The target is gamma-soluble NSF attachment protein, a participant in membrane trafficking. Its binding site combines a loop bearing exposed aromatic side chains with a neighboring helical surface.

Target sequence: MAAQKINEGLEHLAKAEKYLKTGFLKWKPDYDSAASEYGKAAVAFKNAKQFEQAKDACLREAVAHENNRALFHAAKAYEQAGMMLKVSNTVSKWLWRYSELANS

Starting antibody Fv: VH: QVQLVQSGAEVKKPGSSVKVSCRASGGTFSDYLFSWVRQAPGQGLEWMGGIDPESGSTHYAQKFQGRVTITADASTSTAYMELSSLRSEDTAVYYCARFTGYYDLFSGRYIRAMDYWGQGTLVTVSS VL: AIRMTQSPSSVSASVGDRVTITCRASQSIGYELAWYQQKPGKAPKLLIYSADRLESGVPSRFSGSGSGTDFTLTISSLQPEDFATYYCQQNDDSDLTFGPGTKVDIK

Here is the predicted structure of the unmutated complex.
Amino acid sequence: MAAQKINEGLEHLAKAEKYLKTGFLKWKPDYDSAASEYGKAAVAFKNAKQFEQAKDACLREAVAHENNRALFHAAKAYEQAGMMLKVSNTVSKWLWRYSELANS
Amino acid sequence: QVQLVQSGAEVKKPGSSVKVSCRASGGTFSDYLFSWVRQAPGQGLEWMGGIDPESGSTHYAQKFQGRVTITADASTSTAYMELSSLRSEDTAVYYCARFTGYYDLFSGRYIRAMDYWGQGTLVTVSS
Amino acid sequence: AIRMTQSPSSVSASVGDRVTITCRASQSIGYELAWYQQKPGKAPKLLIYSADRLESGVPSRFSGSGSGTDFTLTISSLQPEDFATYYCQQNDDSDLTFGPGTKVDIK
């Protein structure tokens, strides 16, 4: 059901945010785990037809991959964000942002 | 509105222990780290250690390792600091502070600081 | 542990003056620096986090700059209520450390 899928997406967002929190067992963020949870949130929101929330989750996933220096995975996540927004693989706005962050 | 309220002033004899409480309100207690910082008269700030109430994990400054115990009780939103084997040089104001710590992905910066402080608890150690 | 130093140890200045306080870390800490203001008899108050980010409710005359090992707190136009001691504090390492403080006296 759409409501259950929305809740699944929100739970994955919350898990991702936990991986970015500072703790004494983990002073640095776990970018890889955060990116994974953001990706799962994006899928849940997509399945619930919440395309704006799915796009935001994909963008968060992409930026988490960038922080992890996983640039291939970041590019893939930016592409997915573009698909959620415009249903288009060629939306260069997201690729431009990726290019700007990677070159700075 | 975030508020940290500490227990009252204490007078202790050398060799004894003191336990200071810090009750937090106005936020989700287990979402933050809590630090203890002391300040001897006329001196600067000295970090003693902290606790993550969610996991119960602690980290102590080396100077206090073995003498300080920091605990938290999520059911009462209260952090505690116990300092044992007190000496006169332990006379100080003891502060608790909430430590905000998360990573802002889009700016690439941590938001990490002691954003709210308790009022302080004077502990006097004298014979 | 990362050692923090501050300069000057004290300064006397007039209302309206620009005051600059420096903080130096024994190793690079990126942007992982906070500034606190402490007035006599009061708990410290957060002013700046992440080297240059102003905490909510802090007057805009306060600003921070720097990265790596050298950091600056600036008060662009000193006010009477700015009489206080200012501490820097690093959070790059979980063994948190404060600078020794800089006392600002108003002439």

Binder residues carry HC (heavy chain) or LC (light chain), and unprefixed residues belong to the target. Numbering is sequential along each chain. Every structure and binding outcome here is computed, not measured.

The target loop runs from K21 to P29 and displays F24, L25 and W27. The helical surface includes L20, Y38, R60, V63 and N67. Each variant is built on the template, the best design so far, and compared with it.

## HC 30, 50 and 57

Do HC S30Y, G50M and S57I affect binding? They seem to: predicted binding weakens sharply. In the template, HC S30 and HC G50 only graze K21 and F24, while HC S57 rests against L25. All the replacements add bulk, so crowding is plausible, but no reliable pose emerges to check it.

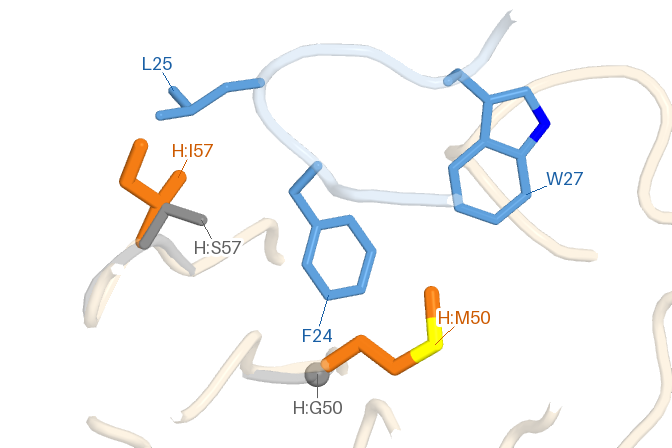
HC S57I and G50M, laid onto the earlier pose near F24, L25 and W27, with old side chains gray, new ones orange and target residues blue. Here and below, any dashes link polar atoms that lie close in one sampled model; some don't hold up in repeat predictions, and the text doesn't count them.

## HC 33 and 105

What affinity change is expected from HC L33R and L105I? A large decrease. HC L33 in CDR-H1 lies against T22, G23 and F24, and HC L105 in CDR-H3 nestles among L20, Y38, R60, V63 and A64. The variant cannot be placed confidently, though a new positive charge near K21 may be unwelcome.

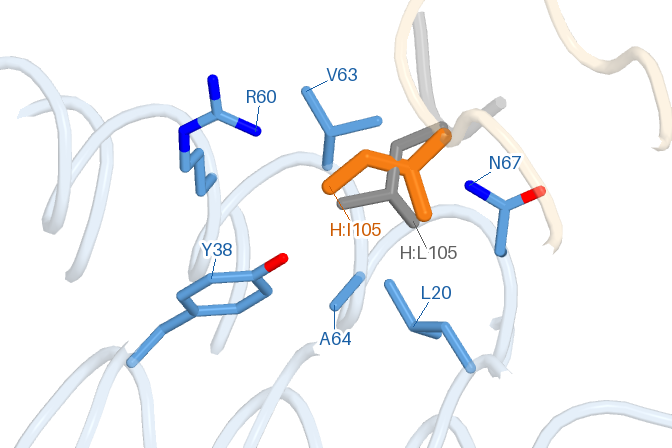
HC L105I with L20, Y38, R60, V63 and A64.

## HC 33 and 103

Would HC L33I with Y103K be preferred over the template? No, the template is predicted to bind better. HC Y103 packs against P29, Y31 and N67 and hydrogen-bonds to N67, and its backbone pairs with that of L20. Lysine lacks the broad ring, but with no dependable pose, the loss cannot be pinned on either mutation.

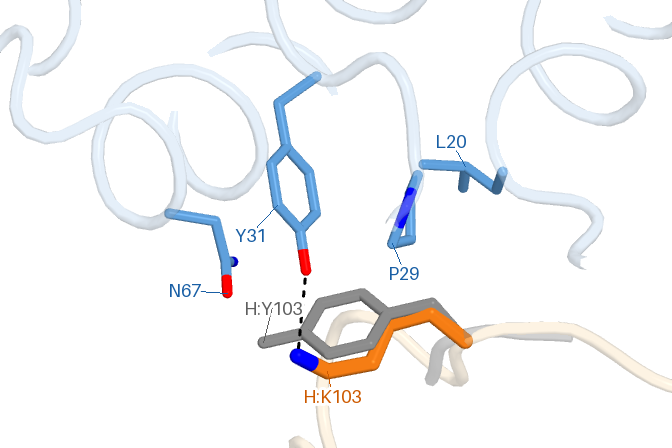
HC Y103K with L20, P29, Y31 and N67.

## HC 50 and 54

Are HC G50Y and E54Q likely to be harmful? Yes, the prediction is much worse. Glutamine gives up the charge behind the salt bridge from HC E54 to K18. The pose is uncertain, but this is another bulky replacement for HC G50, suggesting little room beside F24.

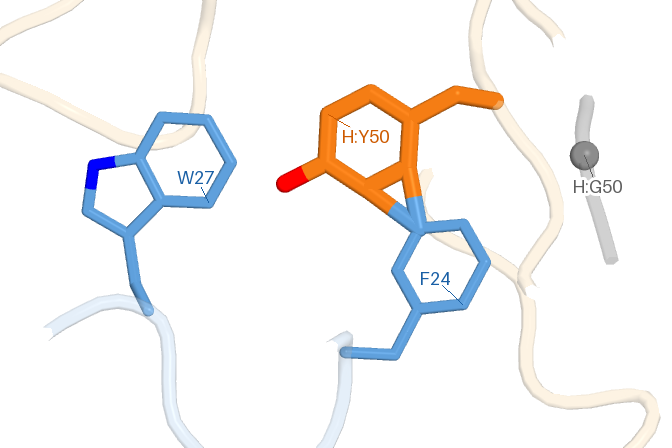
HC G50Y with F24 and W27.

## HC 33 and 105 again

Could HC L33D with L105I hurt the interaction? No, the pair is predicted to help. HC D33 still touches G23 and F24, and adds a salt bridge to K21 and a hydrogen bond to the F24 backbone. In CDR-H2, HC D52 and HC S55 now meet L25, and HC S57 bonds to the F24 backbone. Meanwhile, HC I105 loses Y38 and A64, and the LC D92 salt bridge to K28 disappears.

This differs from the HC L33R variant only at HC 33, so aspartate is clearly favored over arginine there. Both mutations enter the template.

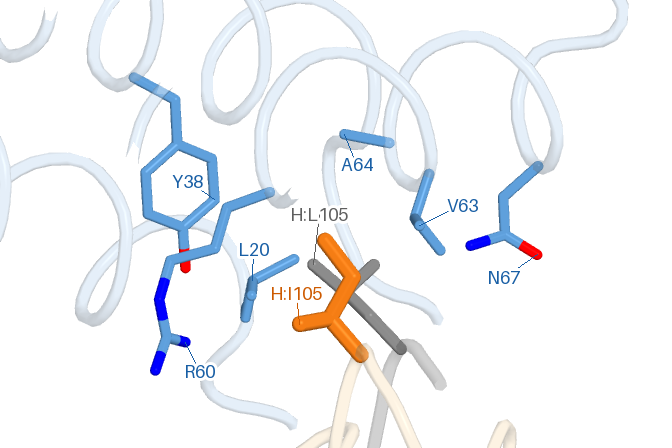
HC L105I with L20, Y38, R60, V63 and A64.

## HC 34 and 57

Do HC F34M and S57T affect binding? They don't appear to in the prediction, so the template stays. HC 34 only brushes F24 either way. HC T57 keeps L25 but drops the bond to F24, and HC D33 loses its salt bridge to K21. Neither link seems essential.

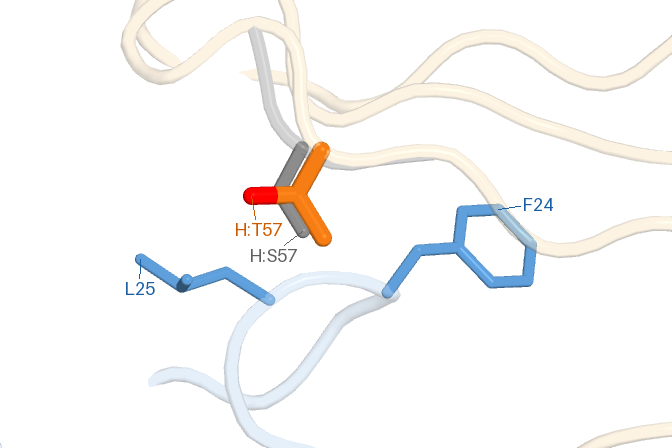
HC S57T with F24 and L25.

## HC 105 and 110, LC 92

What affinity change is expected from HC I105L, HC Y110H and LC D92S? An increase, and all three are carried forward. The restored leucine regains Y38 and A64. HC H110 keeps P29 but gives up the tyrosine's contacts with T22, K28 and Y31, while LC S92 preserves the backbone bond to W27. Fuller packing against the helices may help, although no mutation is tested alone.

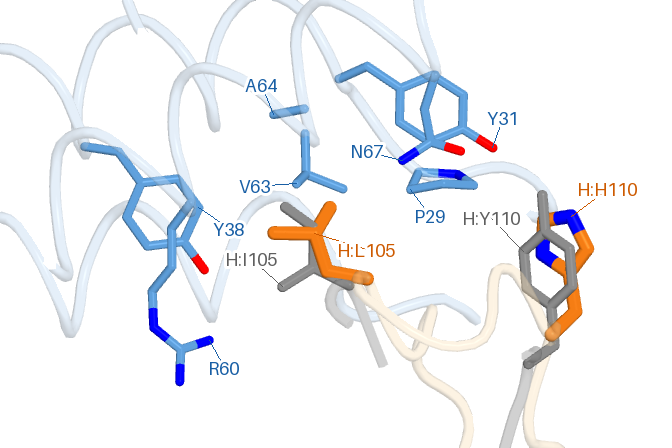
HC I105L and Y110H with P29, Y31, Y38, R60, V63 and A64.

## HC 105, LC 92 and 96

Would HC L105F, LC S92Q and LC L96T be preferred over the template? No, the template is modelled as binding far better. HC F105 keeps R60 and V63 but loses L20, Y38 and A64, as though the ring cannot settle where leucine does. LC Q92 retains its backbone bond, but the smaller, polar LC T96 no longer packs against W27.

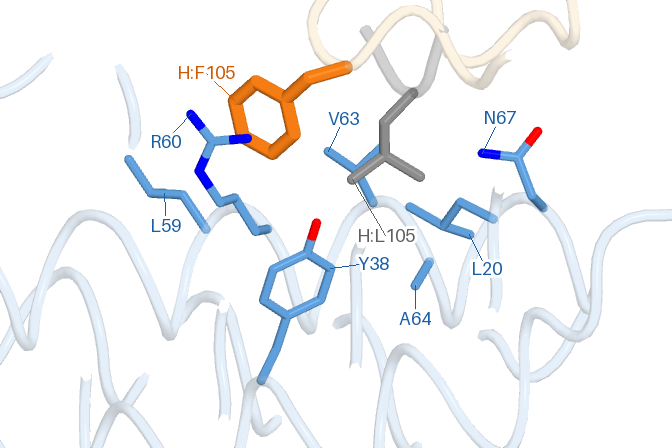
HC L105F with L20, Y38, R60, V63 and A64.

## HC 99 and 112, LC 93

Are HC F99L, HC R112F and LC D93R likely to be harmful? Yes, predicted binding falls. HC F99 touches both F24 and W27, whereas leucine reaches only F24. HC F112 still lies against W27 but cannot make arginine's hydrogen bond to its backbone. LC 93 remains peripheral, so a looser hold on W27 is a plausible cause, along with HC Y103 losing N67.

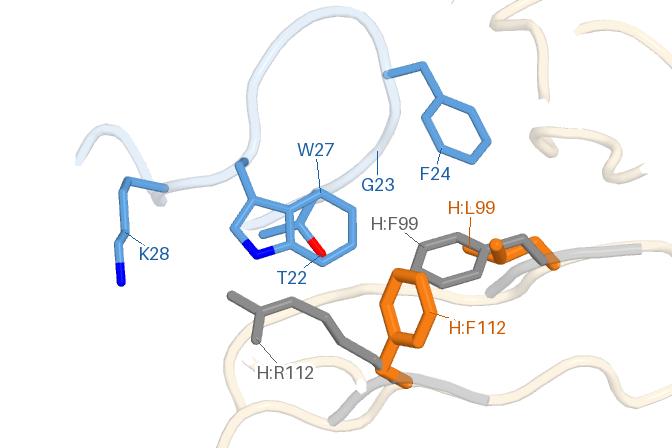
HC R112F and F99L with F24, W27 and K28.

## HC 101 and 103, LC 93

Could HC G101D, HC Y103F and LC D93E hurt the interaction? Yes, the prediction suffers badly. HC D101 still contacts T22, but glycine's backbone-to-backbone bond is gone. HC F103 keeps its ring against P29 and Y31, yet loses N67 and the backbone bond to L20. LC E93 hardly reaches W27. The pairing of CDR-H3 with the target backbone appears to be disrupted.

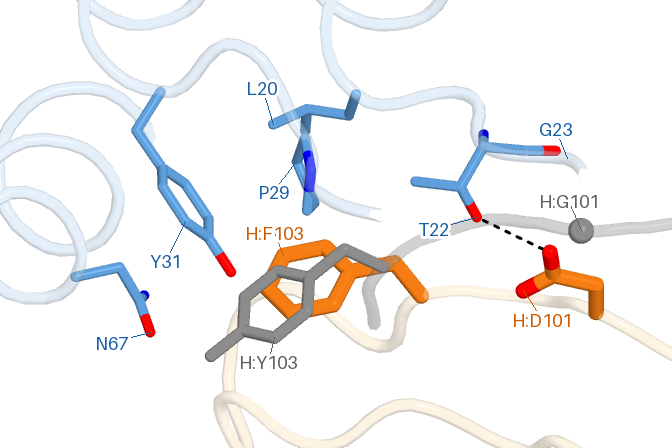
HC Y103F and G101D with L20, T22, P29, Y31 and N67.

## HC 103 and 107, LC 96

Do HC Y103F, HC S107E and LC L96G affect binding? They seem to: predicted binding drops steeply. This time HC F103 keeps the tyrosine's packing and backbone bond, losing only the hydrogen bond to N67. HC 107 has no stable contact before or after, and LC G96 has no side chain to offer W27. The missing hydroxyl and the missing leucine could both contribute.

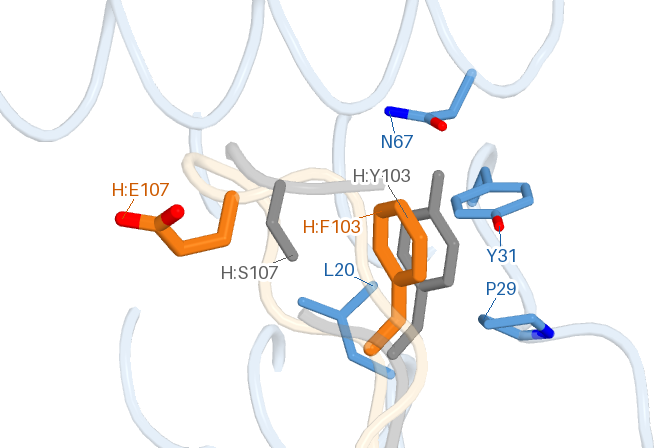
HC Y103F and S107E with L20, P29, Y31 and N67.

## HC 33, 110 and 112

What affinity change is expected from HC D33T, H110Y and R112A? A large decrease. HC T33 touches F24 without aspartate's bond to its backbone, and HC A112 loses W27 altogether. The pose shifts, HC Y110 meets K26 instead of P29, and CDR-H2 contacts with L25 fall away. The removed polar groups may help hold the target loop in register.

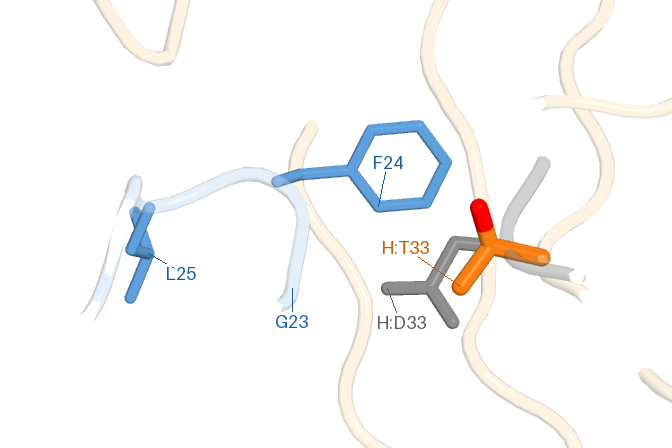
HC D33T with G23, F24 and L25.

## HC 112, LC 91

Would HC R112F with LC N91D be preferred over the template? No, its predicted binding is far weaker. Here phenylalanine replaces neither arginine's packing on W27 nor its hydrogen bond. LC 91 goes from grazing W27 to making a backbone bond with K26, while HC W47 loses F24. As before, a ring looks like a poor substitute at HC 112.

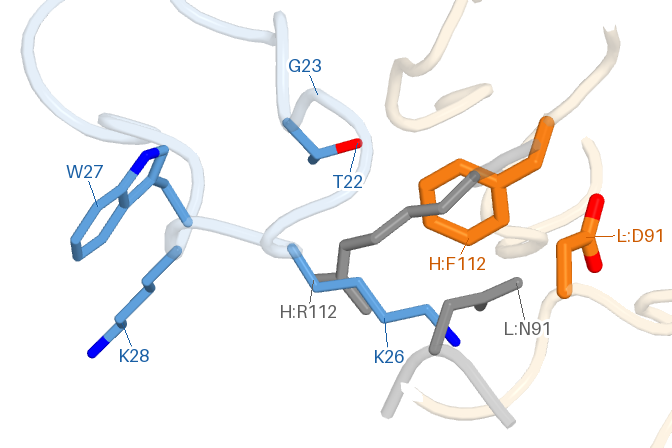
HC R112F and LC N91D with K26, W27 and K28.

## HC 57, 99 and 105

Are HC S57P, F99G and L105W likely to be harmful? Yes, severely so in the prediction. Proline constrains the backbone beside L25, glycine removes the ring between F24 and W27, and tryptophan brings much more bulk to the helical pocket. Any of these could matter, and no trustworthy pose is available to separate them.

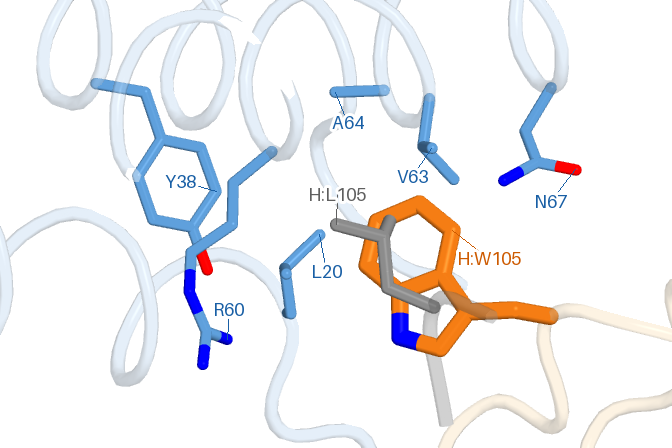
HC L105W with L20, Y38, R60, V63 and A64.

## HC 105, 106 and 108

Could HC L105I, F106M and G108R hurt the interaction? No, they are predicted to help, and all three join the template. HC I105 now matches leucine's contacts, while HC M106 keeps R60 and releases V63. Where glycine had no lasting contact, HC R108 lies along V63, forms a salt bridge with E66 and hydrogen-bonds to Y78. That extra reach is the likeliest explanation, though the arginine is not tested alone.

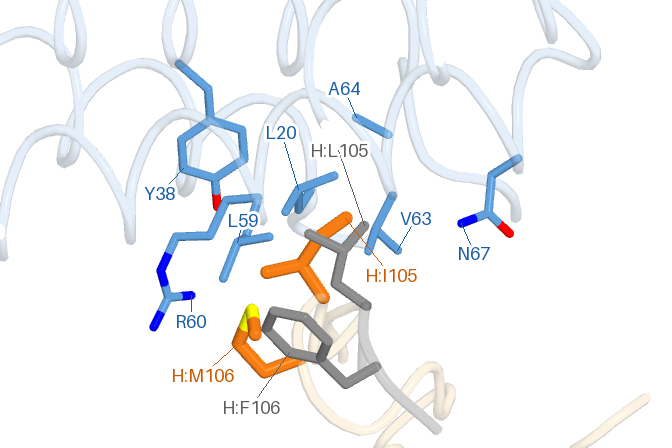
HC L105I and F106M with L20, Y38, R60, V63 and A64.

## HC 31, 52 and 112

Do HC D31N, D52G and R112M affect binding? They seem to: modelled binding weakens greatly. HC 31 remains marginal, but HC G52 gives up the packing against L25. HC M112 touches F24 and K26 instead of W27. Methionine offers much of arginine's length without its hydrogen-bond donors, which may be why it cannot hold the same place.

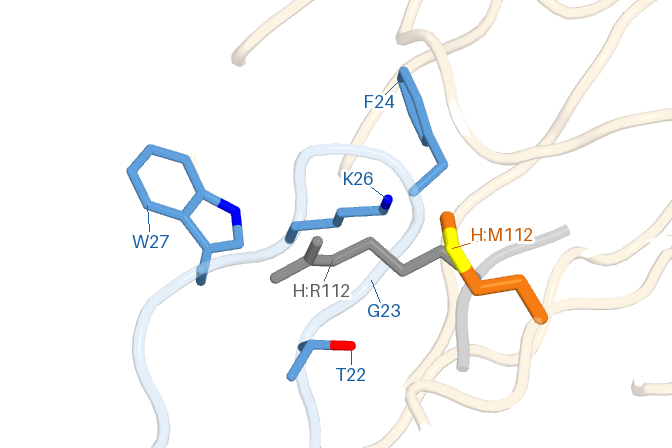
HC R112M with F24, K26 and W27.

## HC 51 and 99, LC 92

What affinity change is expected from HC I51R, HC F99I and LC S92A? A large decrease. HC R51 loses even isoleucine's faint touch on F24. HC I99, like the earlier leucine, reaches F24 but not W27, and LC A92 no longer makes the backbone bond to W27. Reduced support for that tryptophan again seems costly.

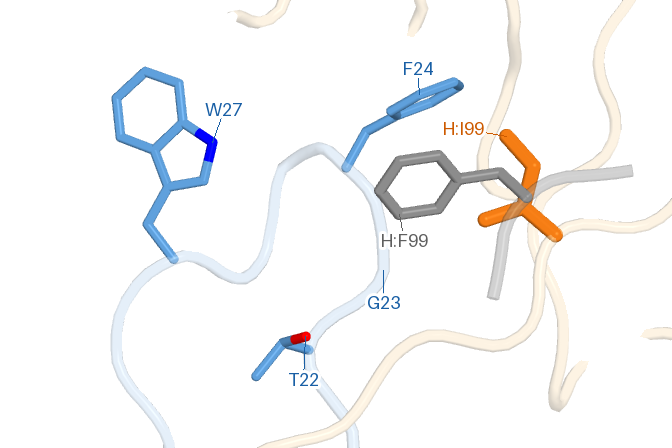
HC F99I with F24 and W27.

## HC 103, 108 and 112

Would HC Y103K, R108L and R112D be preferred over the template? No, the template is predicted to bind better. HC K103 keeps L20 and P29 but loses Y31 and N67. HC L108 cannot replace the polar links to E66 and Y78, and HC D112 trades W27 for a salt bridge with K26. The pose shifts, and further salt bridges to K18 and K21 apparently fail to compensate.

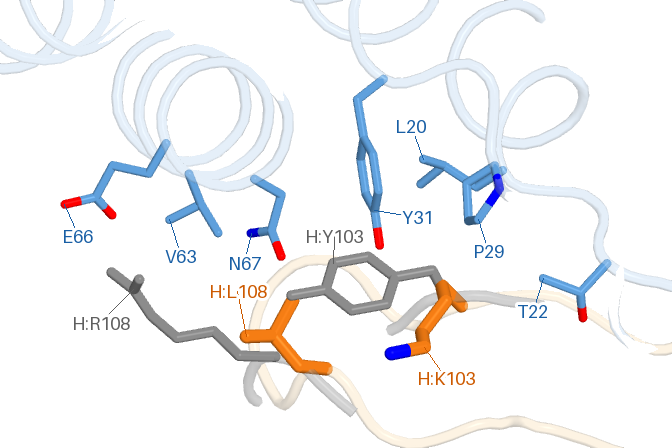
HC Y103K and R108L with P29, Y31, V63, E66 and N67.

## What the target wants

The best design carries HC L33D, L105I, F106M, G108R and Y110H, plus LC D92S. It is predicted to bind far better than the starting antibody, with a confidently modelled interface.

Final sequence: VH: QVQLVQSGAEVKKPGSSVKVSCRASGGTFSDYDFSWVRQAPGQGLEWMGGIDPESGSTHYAQKFQGRVTITADASTSTAYMELSSLRSEDTAVYYCARFTGYYDIMSRRHIRAMDYWGQGTLVTVSS VL: AIRMTQSPSSVSASVGDRVTITCRASQSIGYELAWYQQKPGKAPKLLIYSADRLESGVPSRFSGSGSGTDFTLTISSLQPEDFATYYCQQNSDSDLTFGPGTKVDIK

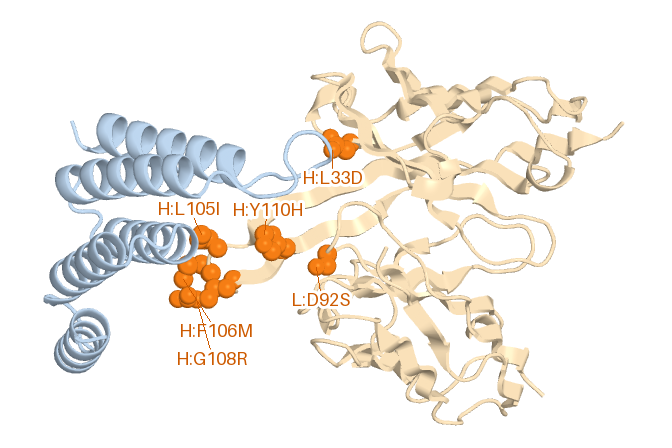
The final complex, with the target pale blue, the binder pale orange and side chains that differ from the start as orange spheres.

Because the mutations come in groups, most preferences at single positions are inferences. Along the target loop, the predictions favor enclosing F24 and W27 while hydrogen-bonding to their backbones. That means an aromatic ring at HC 99, leucine at LC 96, aspartate at HC 33 and arginine at HC 112. CDR-H2 supports L25, with serine or threonine tolerated at HC 57.

Toward the helices, they favor glycine at HC 101 for backbone pairing with T22, and tyrosine at HC 103 for both its ring and its bond to N67. Leucine or isoleucine suits the pocket at HC 105, and arginine at HC 108 extends the interface to E66 and Y78.

The predictions argue against bulk at HC 50, arginine at HC 33 and aromatic rings at HC 105. Above all, they disfavor stripping contacts from W27, even in exchange for salt bridges to nearby lysines.